# Fitting a nanobody to an acyl-CoA thioester hydrolase

The target is an acyl-CoA thioester hydrolase from Pseudomonadota.

Target sequence: MPKPQAWQLNPPSYPFSHRTETRFADMDVLGHINNVSMAGLFEHGRGMFNHAIEVQRRAPGQRWLIASVNLDYIAEAHFPEHVDIASGIARIGNSSWDIASAAFQGGECKATCITTIVLTNADGSAPIPDDLREEFERLRVKAA

Starting nanobody: EVQLVESGGGLVQAGGSLRLSCVASGIIFSRSAMAWYRQPPGNERDWVATIFPSPTLYADSVKGRFTVSRDNAKNTLYLQMNSLEPEDTATYYCWDYNSEIWGQGTLVTVSS

The site spans target residues N10 to R19, with neighbouring D84, F104, G106 to E108, and R138 to K142. Numbering runs sequentially along each chain, without an antibody scheme. Every structure and outcome here is a computed prediction, untested by experiment.

All changes are in the binder. Each design is built from and compared with the running best, initially the starting nanobody.

## Around the target's P15

Problem: Binder F52, in CDR2, lies against target P15, F16 and S17. What does F52→A do to affinity?

Solution: It lowers predicted affinity sharply, and no reliable binding arrangement emerges. A methyl group probably covers too little of this surface.

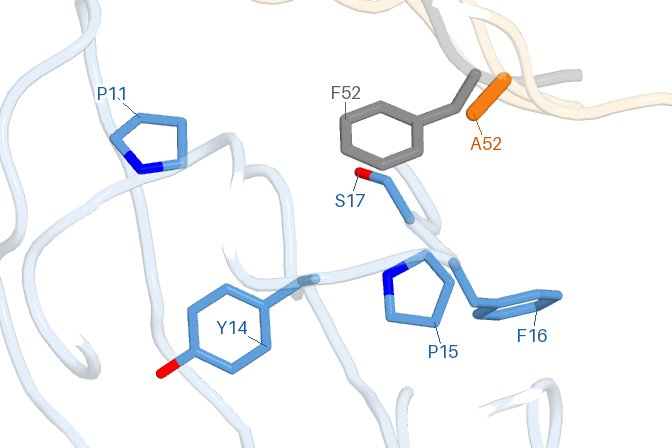
F52→A beside target P15, F16 and S17, with the old side chain gray, the new orange and the target blue. Dashes in these pictures mark polar contacts in a single prediction; the text follows the consensus of the predictions, so the two can differ.

Problem: CDR1's A33 grazes target P15. CDR3's Y97 rests against target S13 to P15 and K142, hydrogen-bonding to the S13 and R140 backbones. Would A33→I with Y97→D lose grip?

Solution: Yes, its modelled grip loosens greatly, and its placement becomes uncertain. Aspartate probably cannot replace the ring's packing, though isoleucine may also crowd the site.

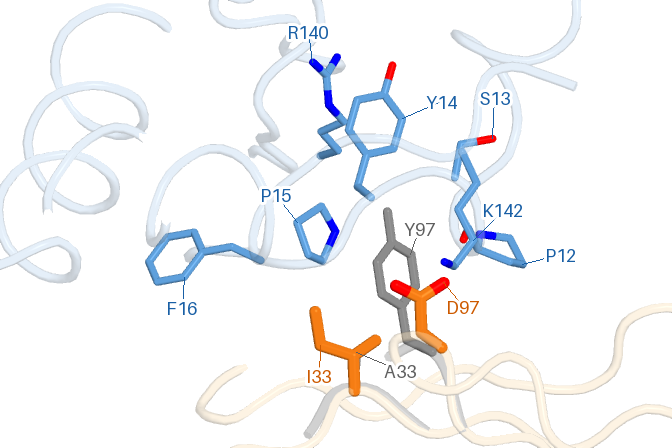
A33→I and Y97→D, overlaid on the earlier pose, near target S13, P15 and R140.

Problem: F52→L replaces the ring covering target P15 to S17. Should I worry about binding?

Solution: Yes, binding is predicted to worsen greatly, with no dependable pose. Leucine is also hydrophobic, so the ring's flat shape seems to matter.

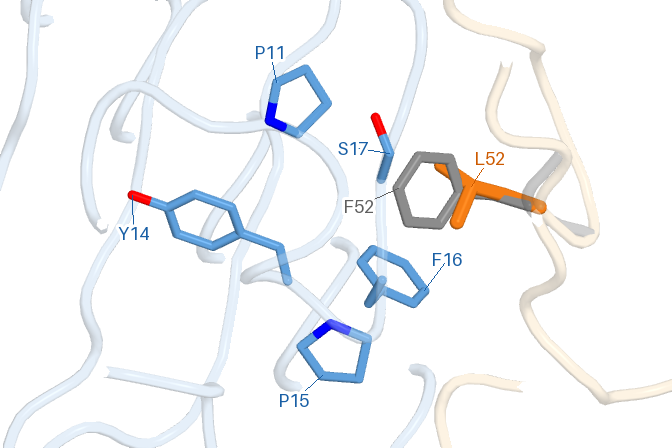
F52→L, overlaid on the earlier pose, near target P15 to S17.

Problem: CDR1's R31 sits near the similarly charged target R138, and CDR2's T50 brushes target P12. What do R31→T and T50→D do to affinity?

Solution: Predicted affinity falls steeply, and the complex is poorly defined. Burying aspartate beside proline may be costly, but the changes are not separated.

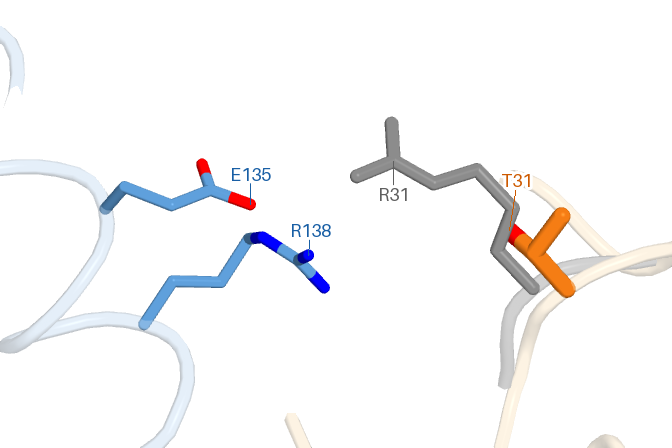
R31→T, overlaid on the earlier pose, near target E135 and R138.

Problem: F52 and Y97 both meet target P15, while the backbone of CDR2's T56 hydrogen-bonds to target R19. Would F52→Y, T56→W and Y97→F loosen the grip?

Solution: Yes, the computed grip weakens, leaving no trustworthy pose. Losing the hydroxyl at 97 could be responsible, as could the added bulk elsewhere.

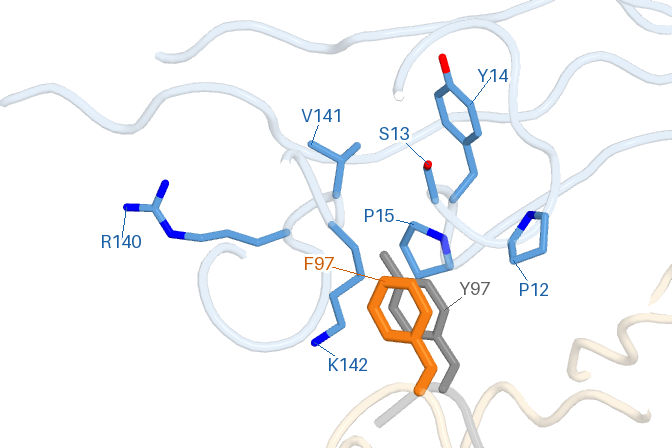
Y97→F beside target S13, R140 and K142.

## The flanks near target D84, R19 and R138

Problem: CDR2's L57 contacts target P11, D84 and F104, and CDR3's N98 just reaches target R138. Should I worry about L57→I with N98→Q?

Solution: No, predicted binding improves greatly, and this becomes the running best. I57 contacts target P11 and D84, while Q98 hydrogen-bonds to the target R138 backbone. Glutamine's extra reach may help, though neither change is tested alone.

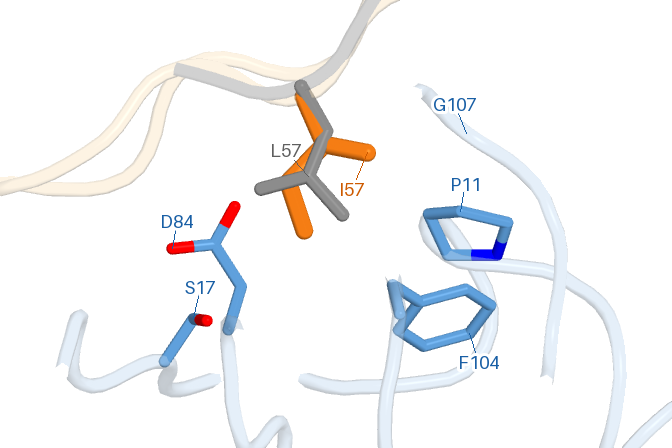
L57→I beside target P11, D84 and F104.

Problem: R31 neighbours target R138, and F52 covers target P15 to S17. What do R31→K and F52→A do to affinity?

Solution: Predicted affinity drops sharply, without a credible pose. F52→A alone does likewise in the starting design, so it probably suffices here.

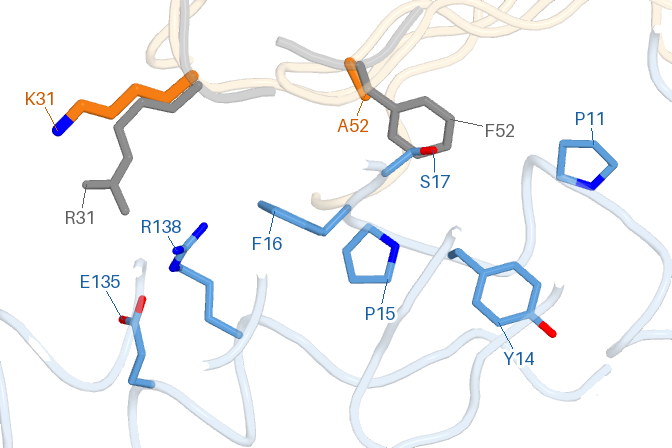
R31→K and F52→A, overlaid on the earlier pose, near target R138 and P15.

Problem: A33 skims target P15, CDR2's S54 skims target S17, and Y97 links target S13 and R140. Would A33→G, S54→T and Y97→I cost grip?

Solution: Yes, the modelled grip is much looser and the docking unclear. A likely contributor is isoleucine's lack of both ring and hydroxyl.

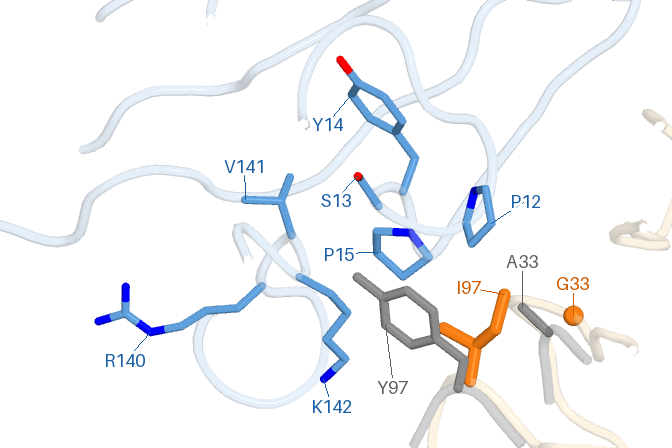
A33→G and Y97→I near target S13, P15 and R140.

Problem: F52 and Y97 flank target P15, and CDR3's W95 leans on target K142. Should F52→M, W95→F and Y97→N worry me?

Solution: Yes, binding is predicted to be far weaker, with no reliable placement. Shrinking three aromatics probably removes too much packing, though their shares are unknown.

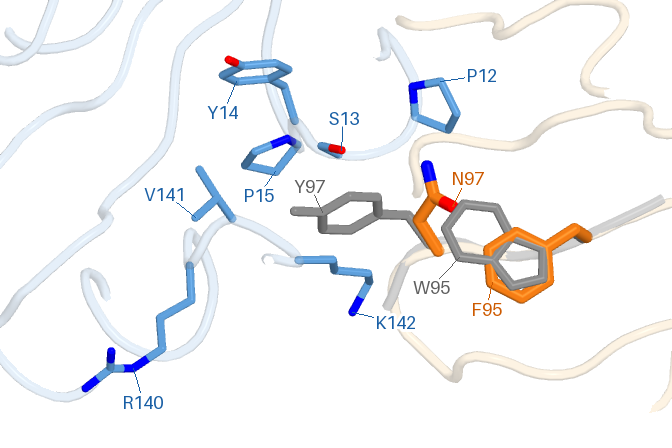
W95→F and Y97→N, overlaid on the earlier pose, near target P15 and K142.

Problem: R31 holds a positive charge near target R138. What does R31→Y alone do to affinity?

Solution: It lowers predicted affinity. Y31 makes no lasting target contact. The apparent repulsion is gone, so the contacts do not explain the loss.

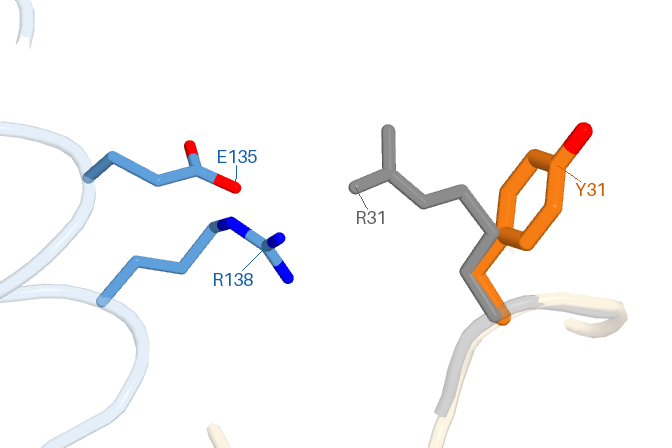
R31→Y near target E135 and R138.

Problem: CDR2's P55 touches target S17 and R19, and T56's backbone bonds to that arginine. Would P55→L with T56→N lose grip?

Solution: Yes, the expected grip loosens greatly, and the pose is uncertain. Proline's rigidity may hold this loop in shape, but the asparagine could also contribute.

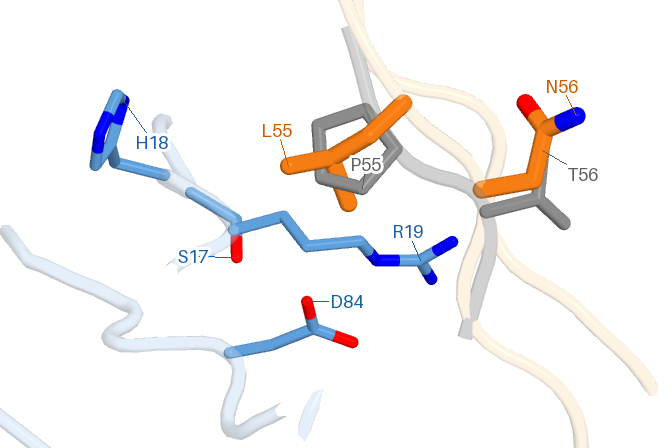
P55→L and T56→N beside target S17 and R19.

## The target's prolines and neighbouring loops

Problem: A33 makes only glancing contact with target P15. Should I worry that A33→T harms binding?

Solution: No, binding is predicted to improve, making this the running best. T33 rests on target P15 and hydrogen-bonds to its backbone, while binder T50 gains contact with target P11. Threonine seems to supply a hydroxyl without much bulk.

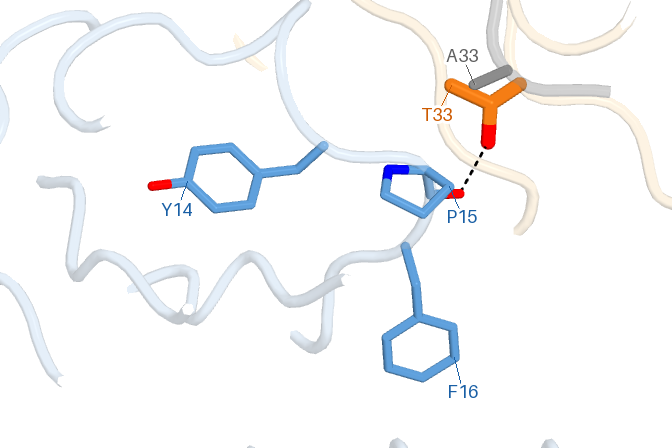
A33→T beside target Y14, P15 and F16.

Problem: F52 now covers target Y14 to S17, and Y97 bonds to the backbones of target S13, R140 and K142. What do F52→A and Y97→F do to affinity?

Solution: Computed affinity falls steeply, with no convincing pose. F52→A could account for this, leaving the cost of the missing hydroxyl unknown.

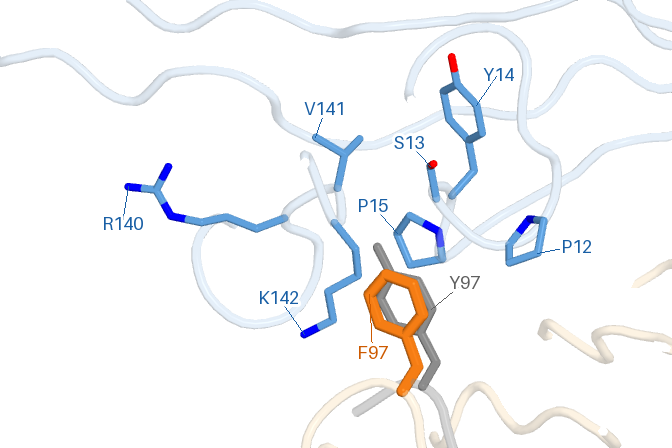
Y97→F near target S13, R140 and K142.

Problem: CDR2's Y58 shares a backbone-to-backbone hydrogen bond with target G107. Would Y58→W lose grip?

Solution: Yes, its predicted grip loosens greatly. W58 touches target P11, S17, D84, A86 and F104, and binder Q98 regains its bond to target R138. However, binder positions 58 and 60 lose their bonds to target G107, while binder Y37 and T50 lose target P12 and P11, respectively. The larger ring probably shifts the nanobody's seating.

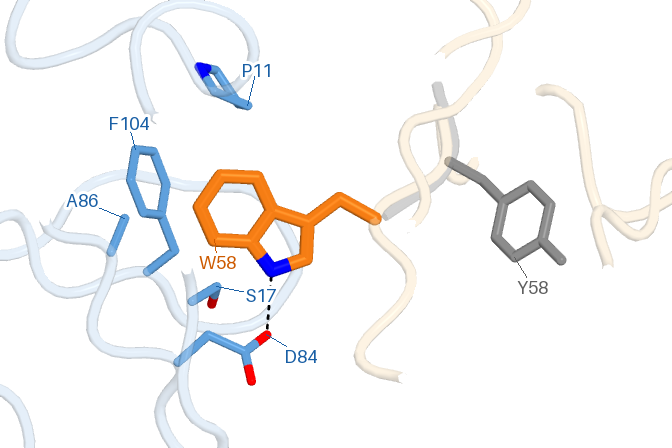
Y58→W near target P11, D84 and F104, with the old binder overlaid on the new pose.

Problem: F52→M puts a flexible chain in place of the ring against target Y14 to S17. Is that cause for worry?

Solution: Yes, predicted binding is far worse, with no dependable arrangement. As with alanine and leucine, the missing aromatic face is the likely reason.

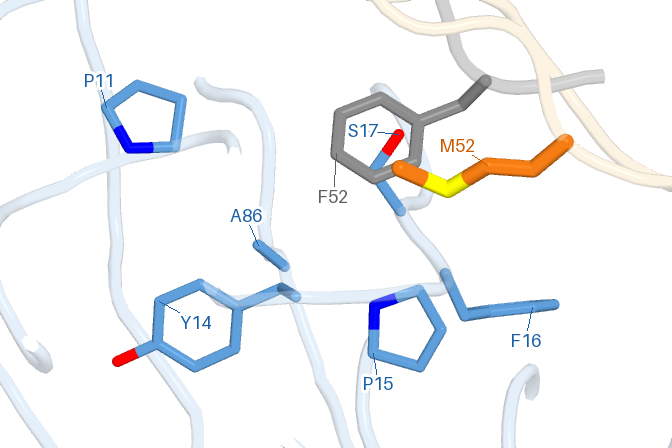
F52→M beside target Y14 to S17.

Problem: CDR1's I28 has no persistent contact, T50 touches target P11 and P12, and CDR3's E100 forms a salt bridge with target K142. What do I28→T, T50→V and E100→D do to affinity?

Solution: They raise predicted affinity, and all three join the running best. V50 keeps both proline contacts, T28 stays uninvolved, and D100 only brushes target K142. Binder W47 gains a hydrogen bond to target N10, and binder D60 settles against target G107. Nonpolar valine may suit the prolines better, though its effect is not isolated.

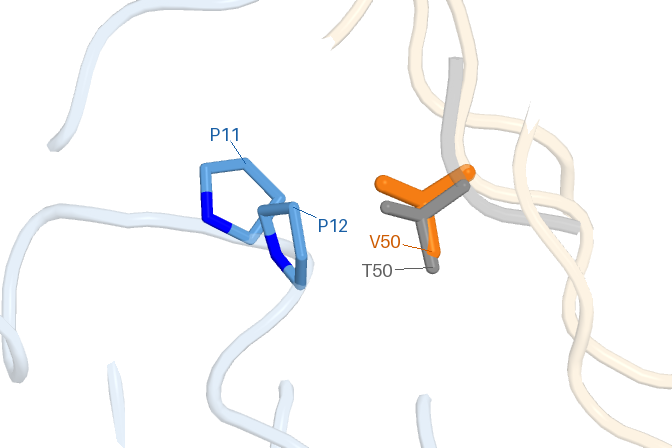
T50→V beside target P11 and P12.

Problem: T33 bonds to the target backbone at P15, and Y97 does so at S13, R140 and K142. Should I worry about T33→Y with Y97→M?

Solution: Yes, binding is predicted to worsen greatly. Y33 touches target P15 and L139 and bonds to R138. M97 keeps much of the packing, but the former side-chain bonds from both positions vanish. Binder I57 loses target F104, and binder Y58 and D60 lose contacts with target G107. The new contacts apparently cannot offset these losses.

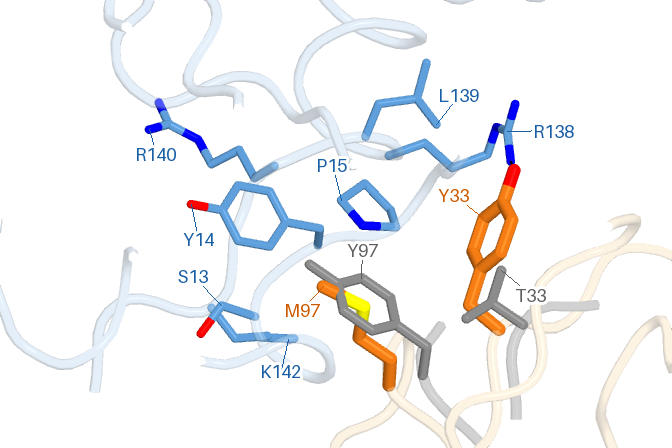
T33→Y and Y97→M near target P15, R138 and K142.

## The whole interface

The overall best carries I28→T, A33→T, T50→V, L57→I, N98→Q and E100→D. It is predicted to bind far better than the start, with a confidently modelled interface.

Final sequence: EVQLVESGGGLVQAGGSLRLSCVASGITFSRSTMAWYRQPPGNERDWVAVIFPSPTIYADSVKGRFTVSRDNAKNTLYLQMNSLEPEDTATYYCWDYQSDIWGQGTLVTVSS

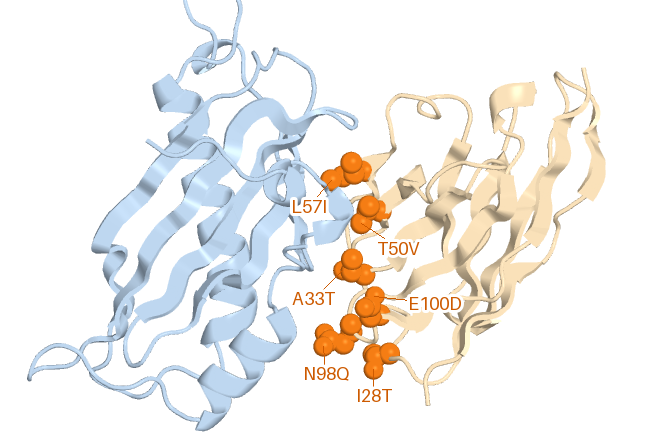
The final complex, with the target pale blue, the binder pale orange and side chains that differ from the start as orange spheres.

The predictions favor two aromatics around target P15. Binder F52 has the clearest support, since alanine, leucine and methionine each fare far worse. Y97 adds hydrogen bonds to the target backbone, and every design replacing it loses ground, though always alongside other changes.

Around these, they favor a small hydrogen-bonding threonine at binder position 33. Binder Y37, W47, V50 and I57 give target P11 and P12 a largely nonpolar cover, and Q98 reaches target R138, although support for V50, I57 and Q98 comes only from combined changes. The salt bridge to target K142 appears dispensable.

The predictions argue against tryptophan at binder position 58, tyrosine at 31, and P55→L with T56→N. Keeping the aromatic packing and backbone hydrogen bonds appears to matter more than adding bulk.